# A minibinder against a DUF3107 domain-containing protein

The binder covers an exposed strand edge of a DUF3107 domain-containing protein, one face of the neighboring helix and the C-terminal tail.

Target sequence: MDIRIGMINSGRELTFSSDETADAIAKKVDNALSGDGASLSLTDSKGATYIVPTAALAYVEIGTEEARRVGFVA

Starting binder, 76 residues: GPKIYRIKFLVIKDGKEYPITLFIIPDFVKMKLVRRRLKEIGSEKELPFLLRGKYPLPNNLKKYGNYILVSVERLN

The predicted pose of the binder on its target:
């Protein structure tokens, strides 16, 4: 899955690929945004971990590689 | 706190449907950046309604240019 993350004080997107399913990633984002989590933690296909403070999130987009160029947010 | 939405779309490209899940906090998103992305997919007209948070989008499946809106759910 391809992940795009927009943050409040950044004009740049964080982008990476994940080997997790869309549903697994969406559950992690749901928990961070609606729960008590202080951060969103996701791991890319190369094993790198991205930790984003929940308070800094503006959007998270989850899609396939084919949909990457036509995503809804920059 | 600010409104948080989970939005699911199907993007239509070359006769195929590609699912997208978007979590978005409209108050924190610069509309210029979102509008630019929508022009790339050709469906600019529906985004202002999605991002305002004042009016829920239809829950039934609709085509909006190059995408089909599947669902809009508020998380908070």
């Amino acid at each position: 899955m391809d992940i795009r993350i927009g943050m409040i004080n950044s004009g740049r997107e964080l982008t990476f690929s994940s080997d997790e399913t869309a549903d697994a990633i969406a559950k992690k984002v749901d928990n961070a945004l609606s729960g008590d989590g202080a951060s969103l933690s996701l791991t890319d296909s190369k094993g790198a971990t991205y930790i984003v403070p929940t308070a800094a999130l503006a959007y998270v987009e989850i899609g396939t590689e084919e949909a990457r160029r036509v995503g809804f947010v920059a | 706190g600010p409104k948080i939405y989970r939005i699911k779309f199907l993007v239509i490209k070359d006769g195929k449907e590609y699912p997208i899940t978007l979590f978005i906090i409209p108050d924190f998103v610069k509309m210029k950046l979102v509008r630019r992305r929508l022009k790339e997919i050709g469906s600019e007209k529906e985004l202002p309604f999605l991002l305002r948070g004042k009016y829920p989008l239809p829950n039934n499946l609709k085509k909006y240019g190059n995408y089909i809106l599947v669902s809009v759910e508020r998380l908070n």

Every structure and binding outcome here is a computer prediction, not a measurement. Each mutant is made from the reference, the best design up to that point, and compared with it. Residues belong to the binder unless marked as the target's.

Initially, T21, F23 and I25 on the binder's second strand form backbone hydrogen bonds with target I62, V60 and A58. The binder's first helix meets target I8, A58 and the tail.

## The paired strand

Mutant 1 combines F9I, F23M and Y67F. F9 touches target F72, F23 rests against target A26, V29, D30, L33 and I62, and Y67 has no stable contact. The variant is predicted to bind the target far worse. I9 still reaches target F72 and F67 stays uninvolved, while M23 keeps its backbone bond but loses target L33 and I62. A flexible methionine probably fills this hydrophobic patch less well than a ring, though the other mutations may contribute.

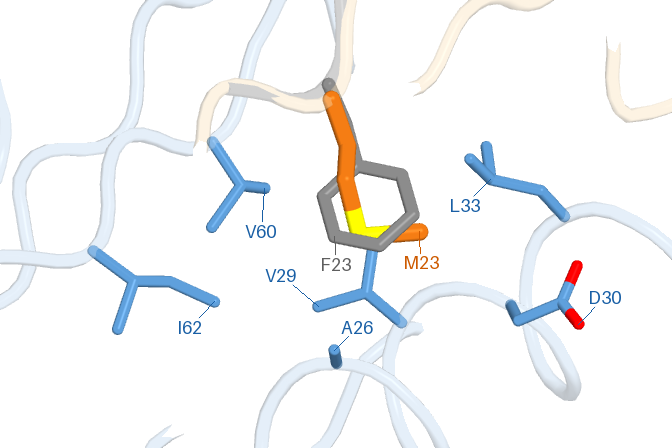
F23M near target A26, V29, D30, L33 and I62, with the old side chain gray, the new one orange and target residues blue. Dashes in these pictures mark polar contacts in a single prediction; the discussion ignores those that don't recur across predictions.

Mutant 2 has R6H, P19A and I20T. R6 forms a salt bridge with target D30, P19 grazes target I62 to T64, and I20 lies against target E61, A67 and F72. Placed in the reference, these mutations shift predicted binding very unfavorably. The binder repositions, with A19 touching target A67 and T20 hydrogen bonding to target T64. Those gains apparently cannot offset the lost packing and the salt bridge, which the shorter, mostly neutral H6 does not make.

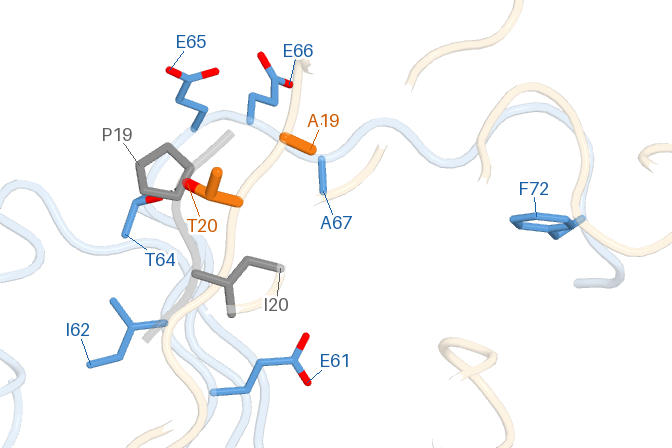
I20T and P19A near target E61, I62, T64, A67 and F72.

## The face toward the target's tail

Mutant 3 carries L22P, R37Q and E40Q. L22 contacts target E61, F72 and V73. On the first helix, R37 forms a salt bridge with target E13, hydrogen bonds to the backbone of target G71 and lies along target F72 to A74, while E40 makes no lasting contact. From what the model says, the set likely diminishes binding greatly. No reliable pose emerges, so new contacts are unknown. Proline suits strands poorly and may distort the pairing edge, and glutamine lacks arginine's charge.

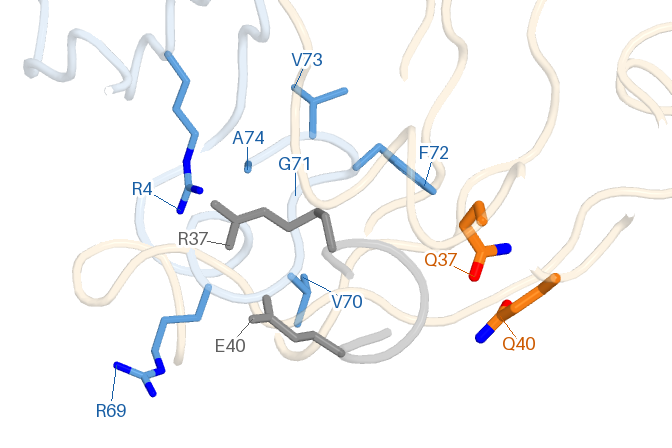
R37Q and E40Q, overlaid on the reference pose, near target R4 and R69 to A74.

Mutant 4 makes L22F, E40L and Y67M, of which only L22 touches the target, at E61, F72 and V73. Carrying them, the binder is probably a weaker binder than the reference. F22 meets target Y59 and E61 but not the tail. L40 picks up target G71 and V73, and M67 target G71, so added hydrophobic contact with the tail does not appear sufficient.

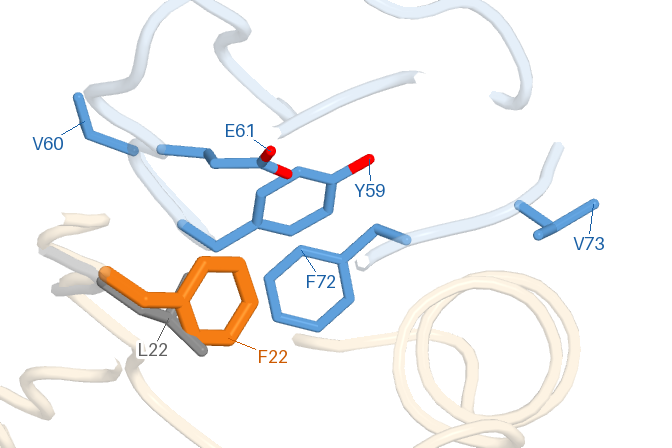
L22F near target Y59, E61, F72 and V73.

Mutant 5 introduces V29Y, R37F and Y67L. V29 touches target A58, R37 holds target E13 and the tail, and Y67 is free. With these in place, predicted binding is much weaker than for the reference. Y29 reaches target Y59 and V73, and L67 target F72, but F37 has no stable partner. Losing arginine's polar interactions is a plausible cause.

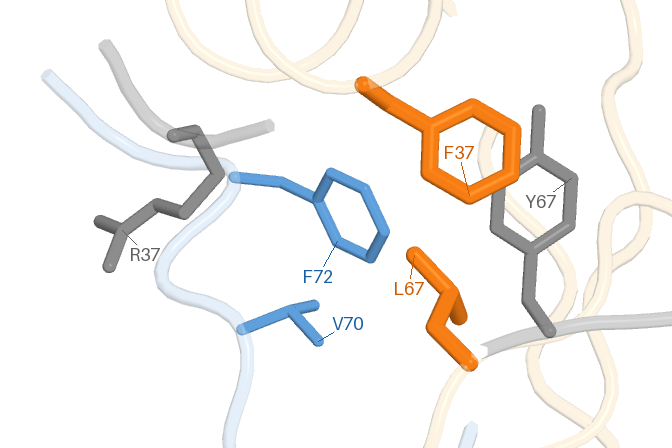
R37F and Y67L near target V70 and F72, with the reference overlaid on the mutant's pose.

Mutant 6 brings F9L, R37K and I41N, replacing three residues that all touch target F72. Set against the reference, the variant is expected to bind more weakly. The pose moves, none of the new residues holds a contact, and L38 also leaves target F72. The hydrophobic cluster seems to come apart, and lysine's charge alone does not preserve the contacts of R37 here.

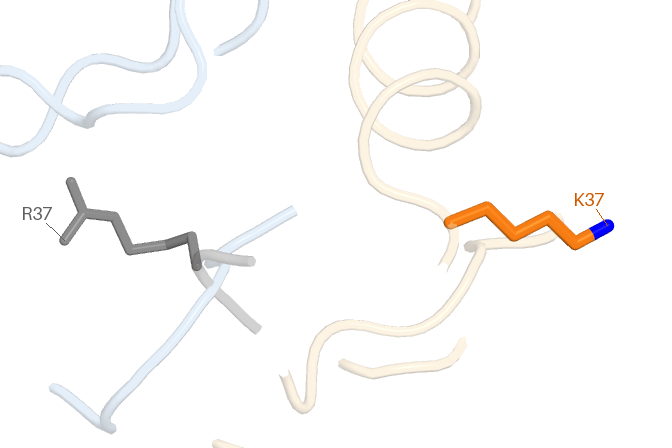
R37K, with the reference overlaid on the mutant's pose and no target residue close enough to draw.

## The strand and its neighboring helix

Mutant 7 combines I4V, F23R and I25Y. I4 and F23 both touch target L33, and the backbone of I25 pairs with target A58. The variant is predicted to bind far worse, and the model cannot place it with confidence. Putting a charge into the largely hydrophobic site of F23 is a likely problem, although the bulkier Y25 or smaller V4 could add to it.

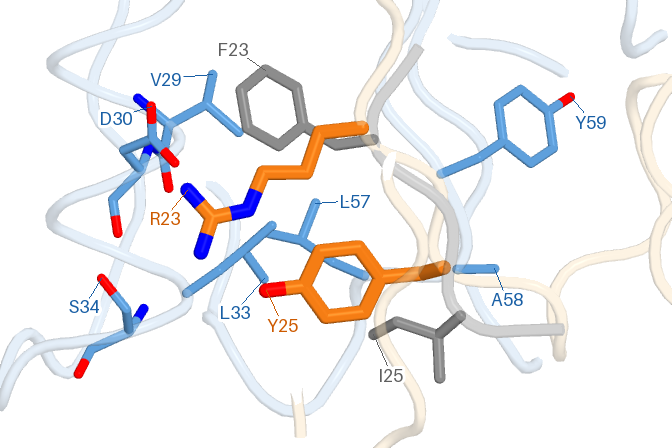
F23R and I25Y, overlaid on the reference pose, near target V29, D30, L33, L57 and A58.

Mutant 8 has L22N, I41W and Y67F. L22 and I41 share target F72, L22 also meets target E61 and V73, and Y67 has no steady partner. In the reference, these mutations move modelled binding sharply in the unfavorable direction. Again there is no trustworthy pose. Asparagine is polar and a poor strand former, and tryptophan may crowd the cluster.

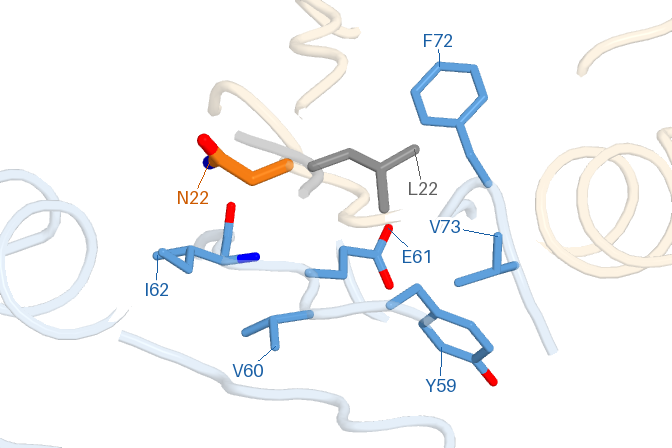
L22N, overlaid on the reference pose, near target Y59, E61, F72 and V73.

Mutant 9 carries F28I, R37L and E40V. F28 lies on target I8 and A58, R37 links target E13 and the tail, and E40 is unengaged. According to the model, these likely diminish binding. In a shifted pose, I28 keeps both partners and V40 finds target F72, which L37 only brushes. The missing polar contacts of R37 are again a reasonable suspect.

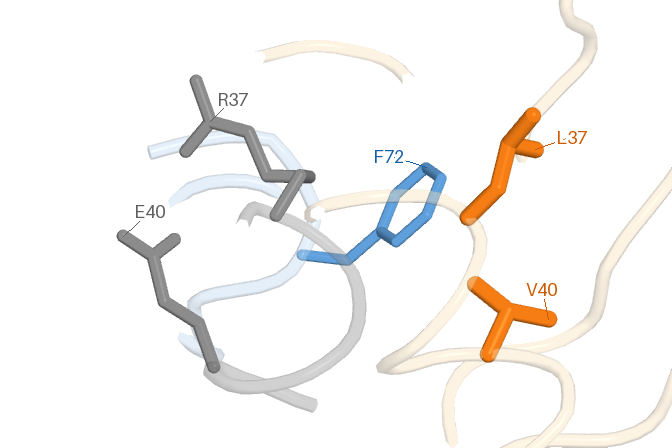
R37L and E40V near target F72, with the reference overlaid on the mutant's pose.

Mutant 10 makes Y18R, L22F and V34I. Y18 touches target E66 and A67, L22 sits between target E61 and the tail, and V34 skims target F72. With them, the binder is probably weaker than the reference. The pose changes, R18 and I34 hold no contacts, and F22 retains only target E61. Both L22F mutants lose the tail at this position, suggesting that the ring fits less well than leucine.

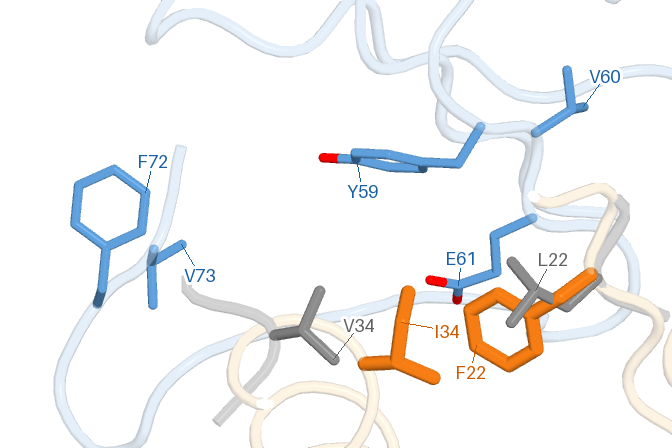
L22F and V34I near target Y59, E61, F72 and V73.

## Around target E61 and A58

Mutant 11 introduces I20K, P26V and K30R. I20 lies against target E61, A67 and F72, whereas P26 and K30 have no stable contacts. With these in place, predicted binding is stronger, and this mutant becomes the reference. The binder settles differently. R30 lies on target I8 and A58 and hydrogen bonds to the backbone of target A55 and L57. K20 touches target G63, V26 stays free, and I25 gains target L33 and L57. R37 now pairs with target E61 and rests on target Y59. Arginine's branched tip offers several hydrogen bond donors, so R30 may anchor this pose, but no mutant isolates it.

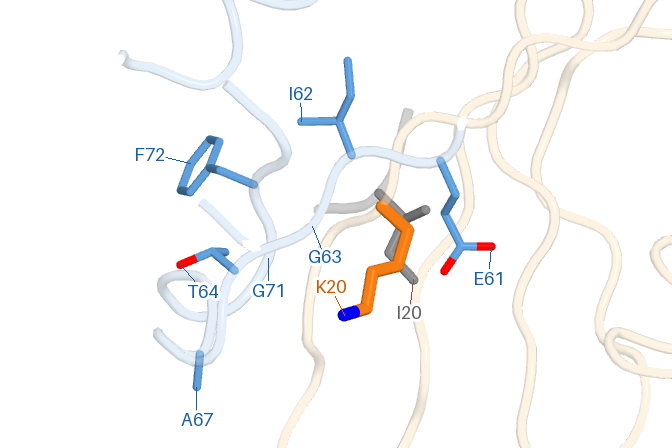
I20K near target E61, G63, A67 and F72.

Mutant 12 brings E17W, R30H and L33Y. E17 makes backbone and salt-bridge contacts with target R68, R30 bonds to target A55 and L57, and both R30 and L33 touch target I8 and A58. Against the new reference, the variant is expected to bind more weakly. W17 keeps only the backbone bond, and H30 loses its bond to target A55. Y33 adds hydrogen bonds to target N9, apparently too little to compensate.

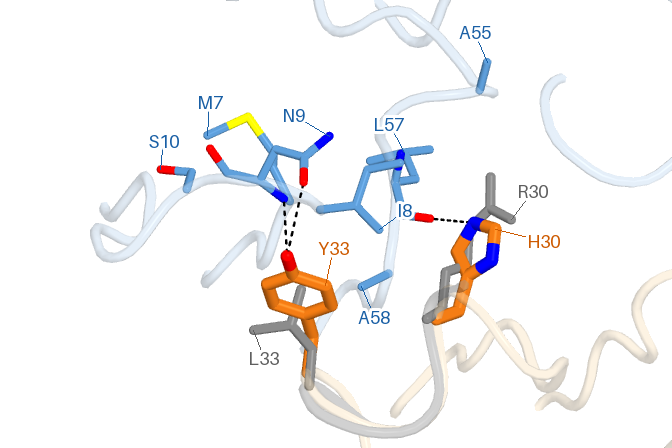
R30H and L33Y near target I8, N9, A55, L57 and A58.

Mutant 13 combines E17Q, K20Y and R37T. E17 pairs with target R68, K20 touches target G63, and R37 engages target Y59 and E61. The variant is predicted to bind far worse. In an altered pose, Y20 spreads over target E61, G63 and T64, but Q17 and T37 lose their partners. Removing two salt bridges probably outweighs the extra packing.

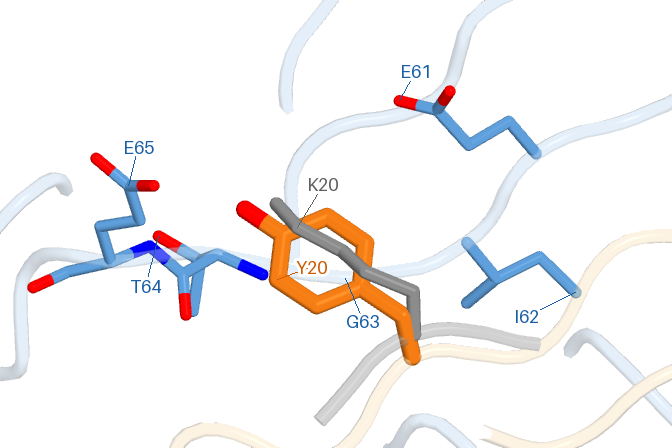
K20Y near target E61, G63, T64 and E65.

Mutant 14 has K20T, F28E and R30K. K20 meets target G63, F28 now has no steady contact, and R30 holds target I8, A55, L57 and A58. Placed in the reference, these shift predicted binding unfavorably. The binder moves, T20 touches target E61, and neither E28 nor K30 engages the target. This supports the inference that position 30 needs arginine's shape as well as its charge.

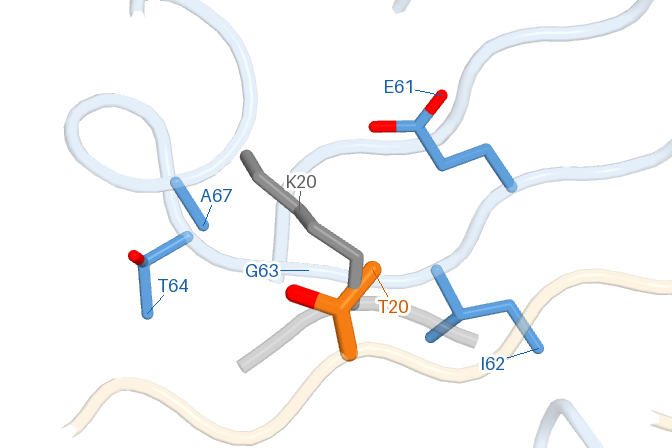
K20T near target E61, G63 and T64.

## The margins of the interface

Mutant 15 carries S43L in the second helix, P56F in a loop and V70I in the fourth strand, all positions without stable target contacts. From what the model says, they likely enhance binding, and this mutant becomes the reference. The new side chains make no steady contacts either, but K20 gains a salt bridge with target E61 and a hydrogen bond to the backbone of target G63. Any effect seems indirect, and the contacts do not show how it arises.

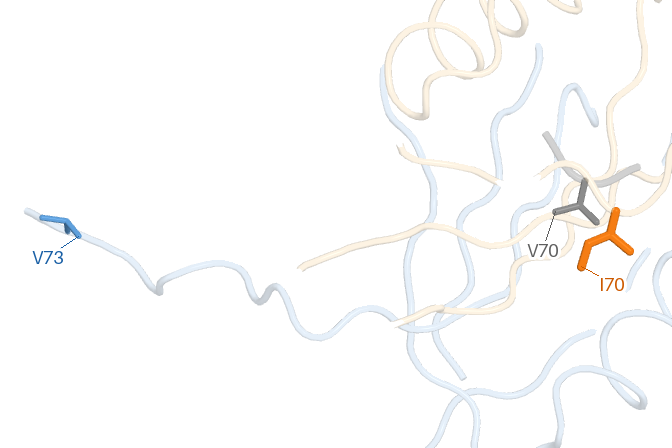
V70I near target V73.

Mutant 16 makes L33I, R52E and L61K. L33 touches target A58, and the other two have no lasting contact. Carrying them, the binder is probably no different in strength from the reference, which is retained. I33 adds target I8 and Y59, while E52 and K61 remain unengaged. These positions seem to tolerate the swaps.

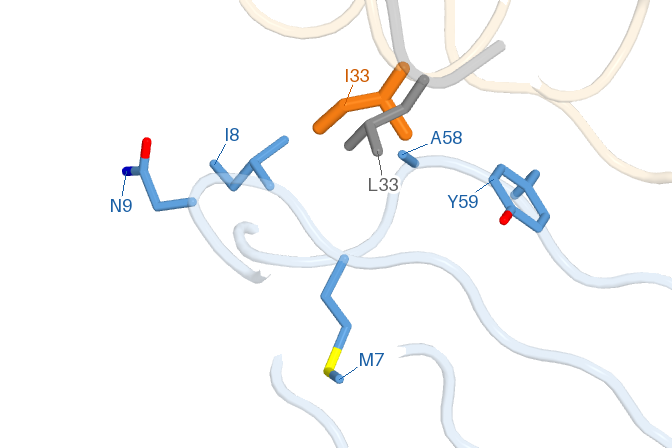
L33I near target I8, A58 and Y59.

## What the target wants

The best design is mutant 15, carrying I20K, P26V, K30R, S43L, P56F and V70I. It is predicted to bind far better than the start, with a confidently modelled interface.

Final sequence: GPKIYRIKFLVIKDGKEYPKTLFIIVDFVRMKLVRRRLKEIGLEKELPFLLRGKYFLPNNLKKYGNYILISVERLN

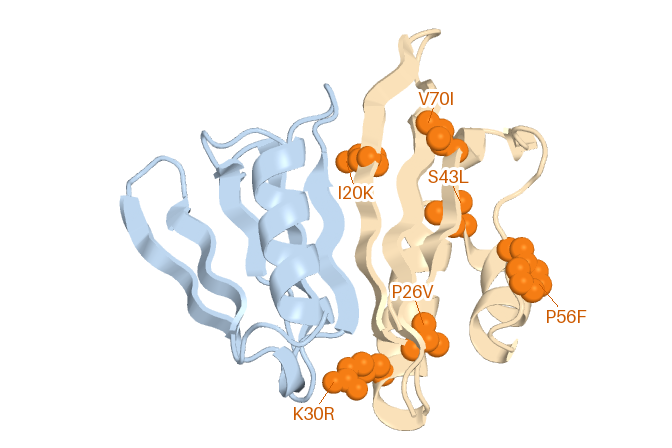
The final complex, with the target pale blue, the binder pale orange and side chains that differ from the start as orange spheres.

Every mutant changes three residues, so preferences at single positions are inferences. The predictions favor a regular strand pairing through T21, F23 and I25 with target I62, V60 and A58. They favor an aromatic ring at 23 against the target's helix, leucine at 22, and aliphatic residues at 4 and 25 against target L33. At 33, leucine and isoleucine both appear to serve.

Around that core, they favor long basic side chains: R6 for target D30, K20 for target E61 and E65, R37 for target E61 and Y59, and R30 for the backbone of target A55 and L57. They disfavor proline, asparagine or phenylalanine at 22, methionine or arginine at 23, and replacing arginine at 30 or 37, even with lysine. Extra hydrophobic contact with the target's tail brings no evident predicted gain, and the best design has no steady contact with target F72.